User: What is the target, and where does the binder sit?

Model: It is a DUF6968 domain-containing protein from Alphaproteobacteria. The site spans a helix bearing leucines and arginines, the neighbouring strands and several loops.

User: Here is the target sequence: MAFVERTFSAPEGEVLAHFEAPYLAPGGEYRCRWRIQWPDRISSQETAGIDSIQALMLAMRRARLDLEQSDCLKAGTLTYLDQTDLDLPPGWGLGPLYDSGRPPVE

And here is the starting design, an 83-residue minibinder: SEEEFIARFKEFLIHEASINKRYAEKKLKKAIEEGASEKKIEMLKYVVKEFEIVLEQVEKAKTVEELEKLEERIVELLVMANQ

Folding the sequences together gives this model.
């Protein structure tokens, strides 16, 4: 059951991204189930986070990665509101919270 | 291209692992300060070290399959940090 969702357009039909409400798992982490309903297939996964916001944010970023890998987006035919920016959360990497794990050079 | 996807997937995993490593480090520091059991402190040290190894492995990975396995490991380590 979707908590939040977005619909994209592709030549073969609509593409739906669904994100379920994050939940507290027995291991103490939060999990967020997400899926992409393509016209011909469904892909799904679950992300895990420290809290419910991280779990949801990671789910949206991970779904974005899958959408960006799609042939439709690469061809310019997967659109949101008649343009190709998916308007899903970007990667974070702009502050000290994220500095310790990144290489100092490209 | 597949090369571009791999780079974006690496960025995603580096971000996730870095935040989760910071979380594990905070738990380790708190456990030491509060005099937690030797077993718990050693487990948290293991988790922090494993996140360091995962970050190195993500940088060196060349395939989506490798990155997917590292994705699973990152979740496993987070679960361990909560024990």
């Amino acid at each position: 059951m979707a908590f939040v969702e977005r619909t994209f357009s592709a030549p073969e039909g609509e593409v739906l991204a669904h994100f379920e409400a994050p939940y507290l798992a027995p291991g103490g982490e939060y999990r967020c189930r997400w899926r992409i309903q393509w016209p011909d297939r469904i892909s799904s996964q679950e992300t895990a986070g420290i809290d419910s916001i991280q779990a949801l944010m990671l789910a949206m970023r991970r779904a974005r990665l899958d959408l960006e890998q799609s042939d439709c987006l690469k061809a310019g035919t997967l659109t949101y509101l008649d343009q190709t920016d998916l308007d899903l959360p970007p990667g974070w990497g702009l502050g000290p919270l994220y500095d310790s794990g990144r290489p100092p050079v490209e | 291209s597949e090369e571009e996807f791999i780079a974006r997937f690496k960025e995603f995993l580096i971000h996730e692992a870095s935040i989760n490593k910071r979380y594990a480090e905070k738990k380790l520091k708190k456990a030491i300060e509060e005099g937690a059991s030797e077993k718990k402190i050693e487990m948290l040290k293991y988790v922090v070290k494993e996140f360091e190894i995962v970050l190195e492995q993500v940088e060196k990975a060349k395939t989506v399959e490798e990155l997917e396995k590292l994705e699973e490991r990152i979740v496993e380590l987070l679960v361990m940090a909560n024990q």

Model: The binder meets the site with its first and third helices. All structures and binding effects here, however plausible, are computed rather than measured.

User: How is binding affected by F5I, Y23N and V75H together?

Model: Very negatively, in the prediction. In the starting design's first helix, Phe5 rests on target Leu65 and Gln69, and Tyr23 on target Ile50. Third-helix Val75 covers target Ala48. The mutant has no reliable pose, so its contacts cannot single out a culprit.

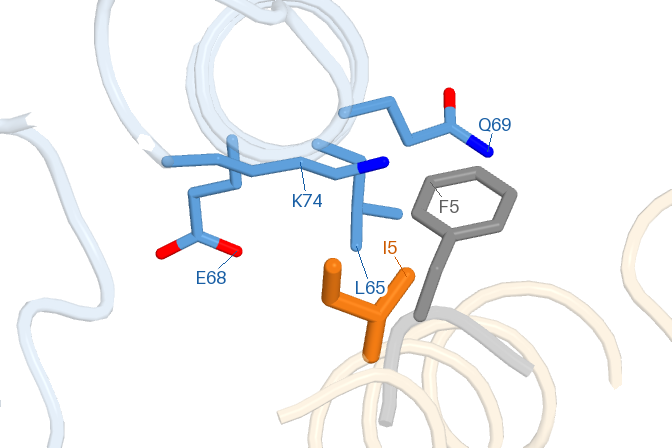
F5I near target Leu65 and Gln69, with the old side chain gray, the new one orange and target residues blue. Throughout, dashed lines are the polar contacts of just the one model drawn; some don't hold up in repeat predictions, and the text doesn't count them.

User: How does R22V stack up against the starting design?

Model: Roughly level in predicted binding. Binder Arg22 only grazes target Pro96 and Leu97, and valine makes no lasting contact, so little seems at stake. Arg22 stays.

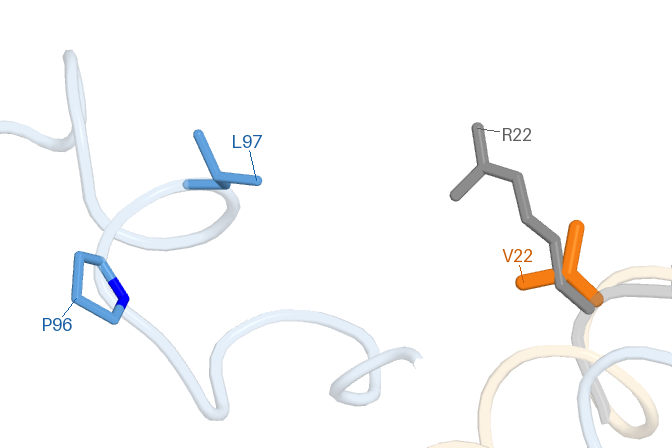
R22V beside target Pro96 and Leu97.

User: Imagine changing only F12Y. How would affinity compare?

Model: It is predicted to be higher, making this mutant the working design. Both rings lie against Leu58, Arg61, Arg62 and Leu65 on the target helix. A hydroxyl may suit those partly polar surroundings, but the unchanged contacts don't explain the gain.

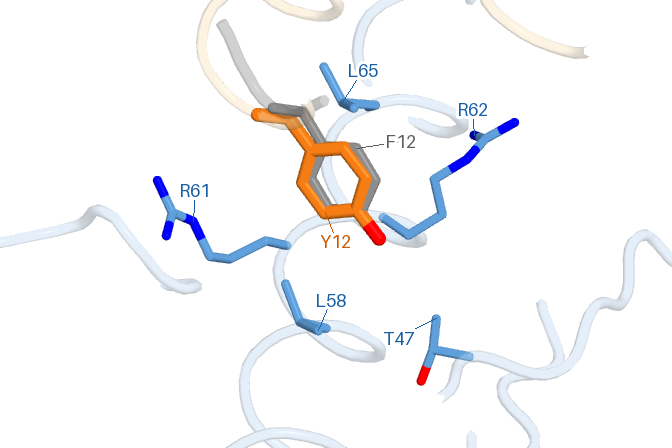
F12Y among target Leu58, Arg61, Arg62 and Leu65.

User: What do F9L, Y12A and E71L do to binding?

Model: They weaken it greatly in the model. Leu9 only brushes target Arg62, where phenylalanine fits snugly. Ala12 keeps just target Arg61, and third-helix Leu71 loses glutamate's salt bridge to target Arg62 and hydrogen bond to target Gln45. Any of these losses could contribute.

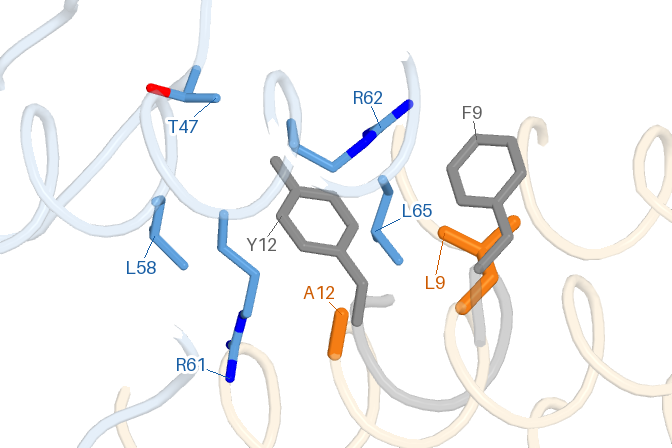
Y12A and F9L facing target Leu58, Arg61, Arg62 and Leu65.

User: Where does a mutant with F5H, E11A and N20F stand against the working design?

Model: Ahead on predicted binding, so all three swaps carry forward. His5 keeps the old packing and adds a hydrogen bond to target Gln69, while Ala11 hardly reaches the target. Phe20 trades asparagine's hydrogen bond to target Gln54 for contact with target Gly49, Ile50 and Leu58, a greasy patch that should suit a ring. Binder Tyr12 also gains a hydrogen bond to the backbone of target Leu58. The credit cannot be divided.

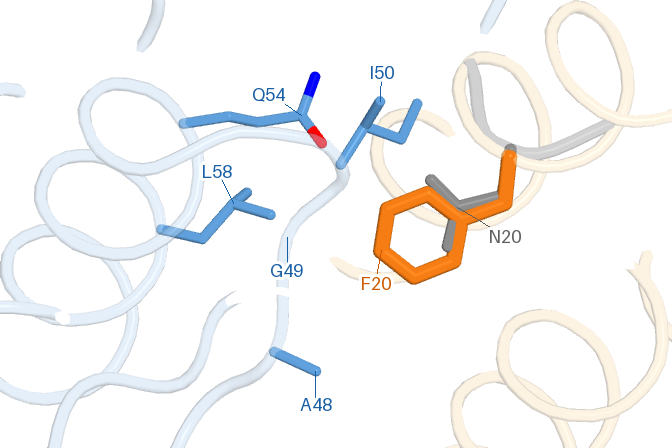
N20F near target Gly49, Ile50, Gln54 and Leu58, with the old binder laid onto the new pose.

User: Suppose the only difference is V79A. What happens to affinity?

Model: It is expected to fall. Third-helix Val79 lightly touches target Gly27, Glu29 and Arg31, and alanine no longer reaches Arg31. Even this loose cover may be useful, and valine stays.

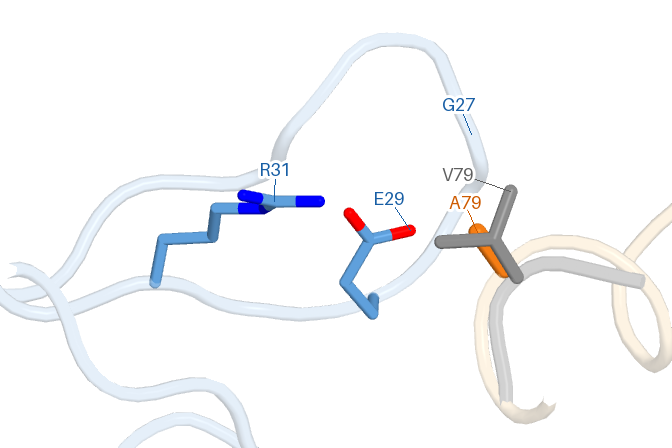
V79A beside target Gly27, Glu29 and Arg31.

User: How does Y12Q affect binding?

Model: Negatively, by prediction. Glutamine hydrogen-bonds to the backbone of target Arg61 instead of Leu58, and stops packing against target Leu58 and Arg62. A flexible polar chain apparently cannot replace the ring's broad face.

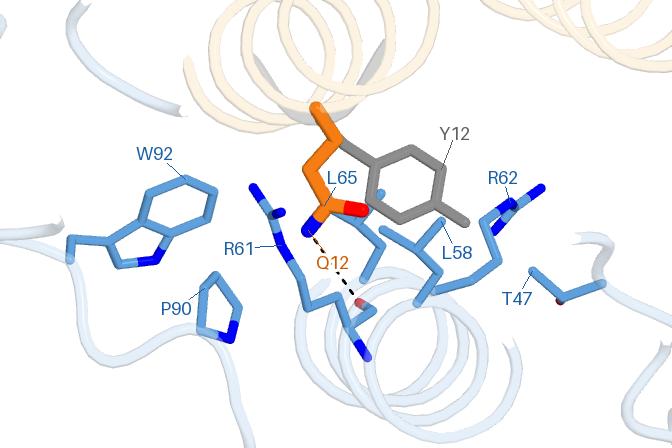
Y12Q against target Leu58, Arg61, Arg62 and Leu65.

User: How does N82S measure up?

Model: About even in computed binding, so it isn't adopted. Near the binder's end, Asn82 hydrogen-bonds to the backbone of target Gly27 and rests on Gly28. Serine loses the bond but touches target Gly28 and Glu29. With other contacts shifting too, that bond looks dispensable.

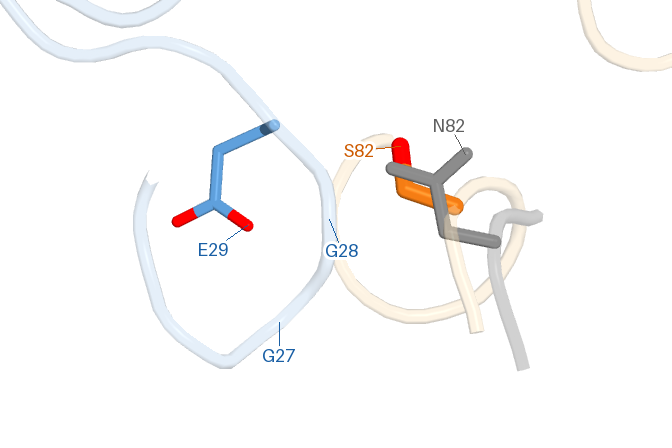
N82S near target Gly27, Gly28 and Glu29.

User: Picture a version with R8M, H15F and L78R. How would its affinity compare?

Model: Predicted affinity is far lower. Met8 touches target Glu68 and Trp92 but cannot form arginine's salt bridge to Glu68. Binder His15 hydrogen-bonds to target Arg61 and nestles against Trp92 and Tyr98, whereas phenylalanine contacts target Leu58 instead. Third-helix Arg78 keeps target Glu29 but loses Gly49. Binder Tyr12 and Phe20 each lose a contact with target Leu58, suggesting wider disruption.

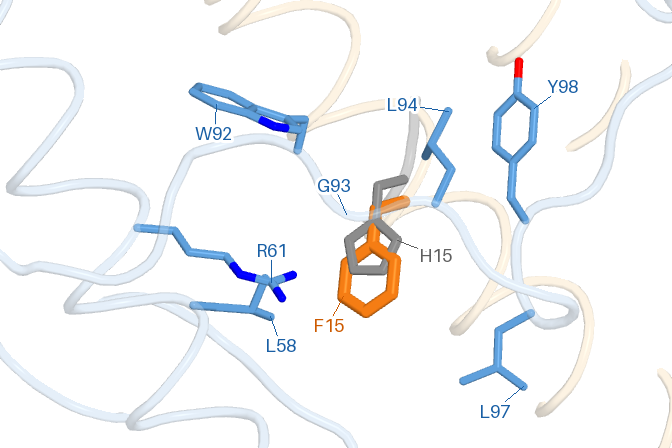
H15F among target Leu58, Arg61, Trp92 and Tyr98.

User: What is the effect on binding of E2Q, E71A and V79A?

Model: Strongly negative in the model. Gln2 loses glutamate's hydrogen bond to target Gln69. Ala71 gives up target Gln45 and Arg62, although the binder's own Glu68 now pairs with that arginine. Ala79 again falls short of target Arg31. V79A alone does less predicted harm, so the other swaps probably add to it.

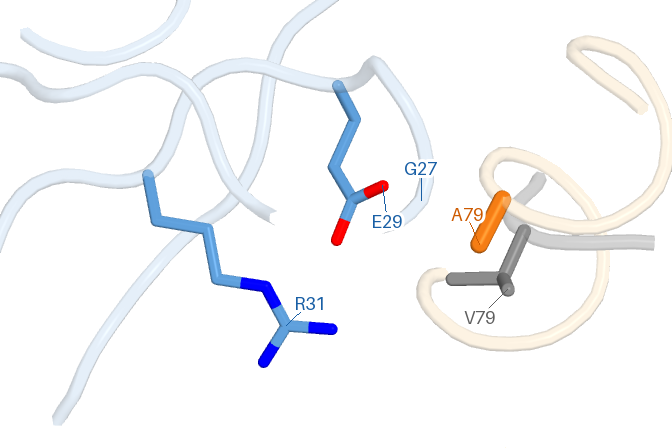
V79A next to target Gly27, Glu29 and Arg31.

User: How does I19R fare against the working design?

Model: They are roughly tied in predicted binding, and Ile19 stays. This first-helix isoleucine skims target Ile50, Gln54 and Leu97, and arginine skims the first two. Neither seems to engage enough to matter.

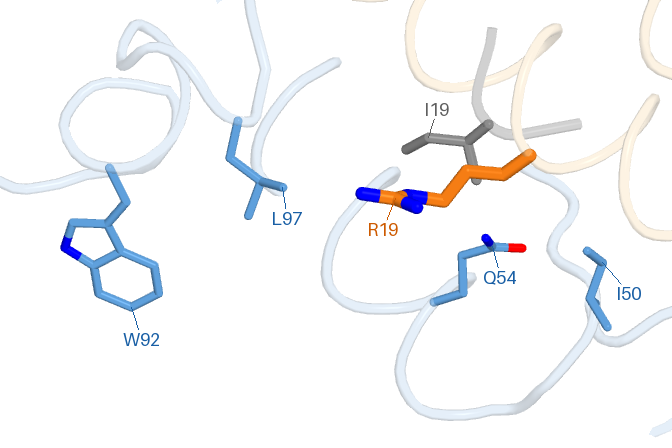
I19R near target Ile50, Gln54 and Leu97.

User: If a mutant differs by E2S, I14A and H15I, where does its affinity fall?

Model: It is expected to be comparable, so the working design stands. Ser2 lets go of target Gln69, and Ala14 of target Pro103. Ile15 still touches target Arg61 and Tyr98, without histidine's hydrogen bond or its contact with target Trp92. None of the lost contacts appears essential.

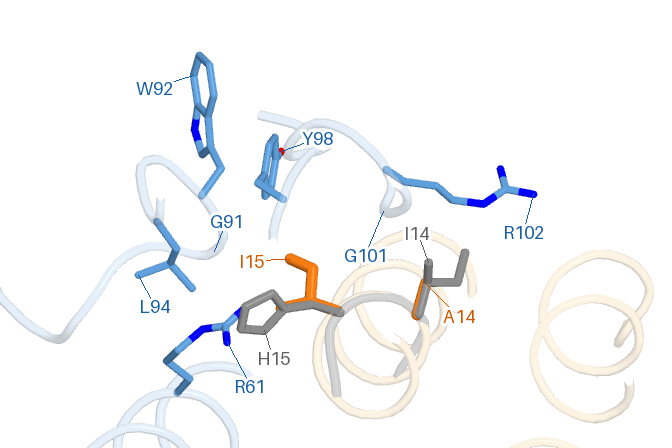
H15I and I14A near target Arg61, Trp92 and Tyr98.

User: How does binding respond to F9M?

Model: It is predicted to weaken. Binder Phe9 lies firmly on target Arg62 and Leu65, which methionine scarcely reaches. A flat, rigid ring probably covers the arginine's stem and the leucine better than a flexible chain.

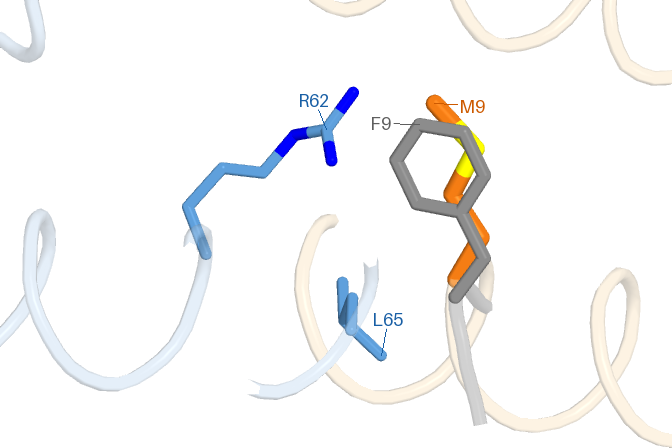
F9M facing target Arg62 and Leu65.

User: How do H15Y, L78M and Q83F together stack up?

Model: Behind the working design in modelled binding. Tyr15 contacts target Leu58, Arg61 and Tyr98, but loses Trp92 and the hydrogen bond to Arg61. Met78 keeps target Glu29 without Gly49. At the binder's tip, Gln83 grazes target Gly27, while phenylalanine finds no stable partner. No one swap can be blamed.

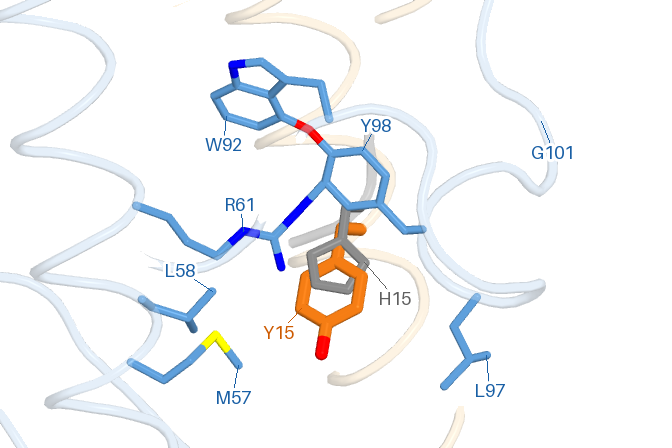
H15Y among target Leu58, Arg61, Trp92 and Tyr98.

User: Imagine R8K with I14V. How would affinity compare?

Model: Essentially unchanged in the prediction, so neither is kept. Lys8 preserves the salt bridge to target Glu68 and adds contact with Trp92, suggesting either positive side chain serves. Val14 loses target Pro103 at no evident cost.

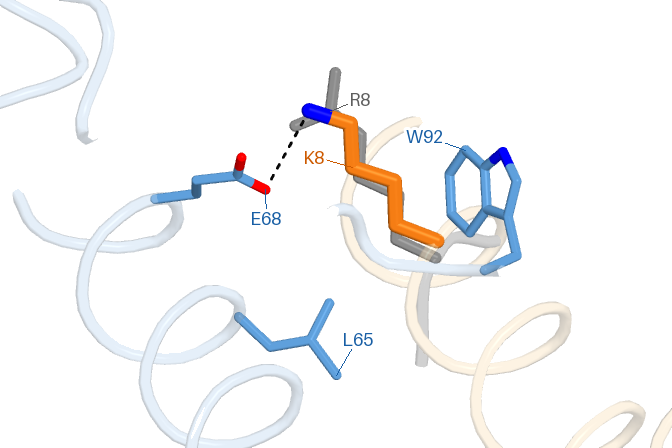
R8K near target Leu65, Glu68 and Trp92.

User: How is binding affected by Y12W, H15F and E71Q?

Model: It is computed to be much weaker. Trp12 reaches target Thr47 but loses Leu65 and the backbone bond to Leu58. Phe15 retains histidine's packing and adds target Leu58, without the hydrogen bond to Arg61. Neutral Gln71 loses both the salt bridge to target Arg62 and the bond to Gln45. Bulk, lost polar contacts or both could be responsible.

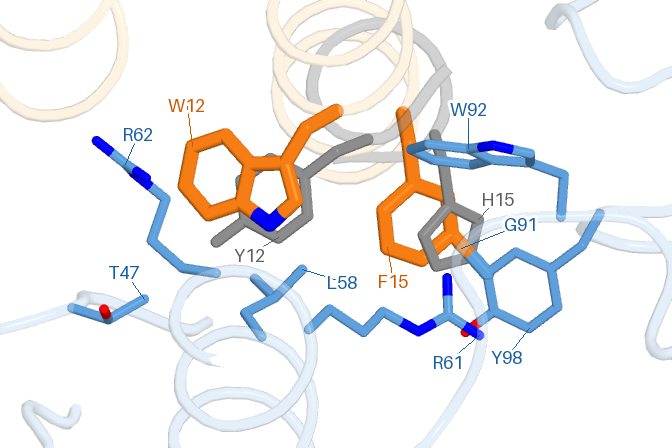
Y12W and H15F near target Thr47, Leu58, Arg61 and Trp92.

User: How does a mutant with H15G and I19S compare with the working design?

Model: It comes out ahead in predicted binding, and both swaps are kept. Gly15 gives up histidine's contacts except for a faint touch on target Tyr98. Ser19, unlike the loosely placed isoleucine, hydrogen-bonds to target Gln54 and settles against Leu97 and Tyr98. Smaller residues may let the first helix sit closer, though neither swap is tested alone.

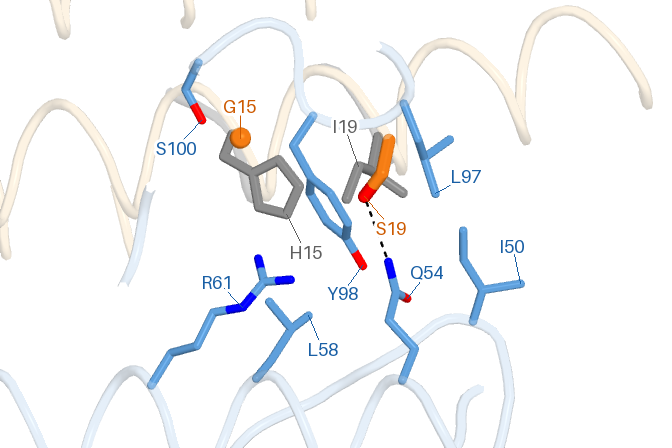
H15G and I19S near target Gln54, Arg61, Leu97 and Tyr98.

User: Which design is best overall?

Model: That one, carrying F5H, E11A, F12Y, H15G, I19S and N20F. Its modelled interface is confident, and its predicted binding is far better than the starting design's.

Its sequence is: SEEEHIARFKAYLIGEASSFKRYAEKKLKKAIEEGASEKKIEMLKYVVKEFEIVLEQVEKAKTVEELEKLEERIVELLVMANQ

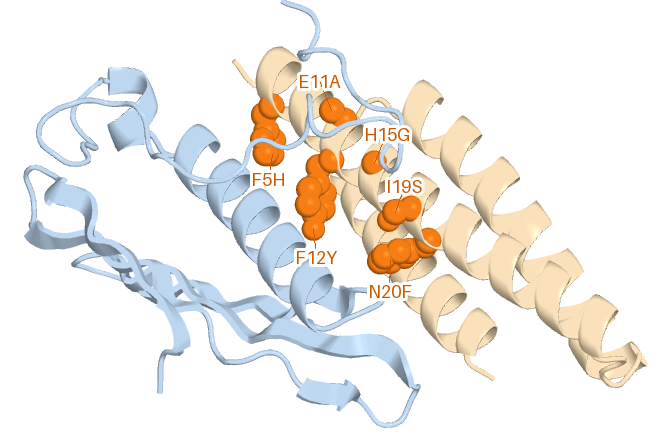
The final complex, with the target pale blue, the binder pale orange and side chains that differ from the start as orange spheres.

User: So what does this target want from a binder?

Model: The predictions favor rings along the binder's first helix: Phe9 over target Arg62 and Leu65, and Tyr12 across the target helix from Leu58 to Leu65. Phe20 and Tyr23 cover target Ile50, though neither is tested alone. Small residues at binder positions 15 and 19 are favored as a pair, with serine bonding to target Gln54.

Complementary charges flank this core, with arginine or lysine at binder position 8 for target Glu68, and binder Glu71 for target Arg62. On the third helix, Val75, Leu78 and Val79 supply nonpolar cover for the target's strands. Binder positions 14, 22 and 82 look tolerant.

The predictions argue against flexible replacements for the rings at binder positions 9 and 12, and against alanine at 79. Every mutant that removes Glu71, or puts phenylalanine or tyrosine at position 15, also fares worse, but always alongside other swaps, so those warnings are less certain.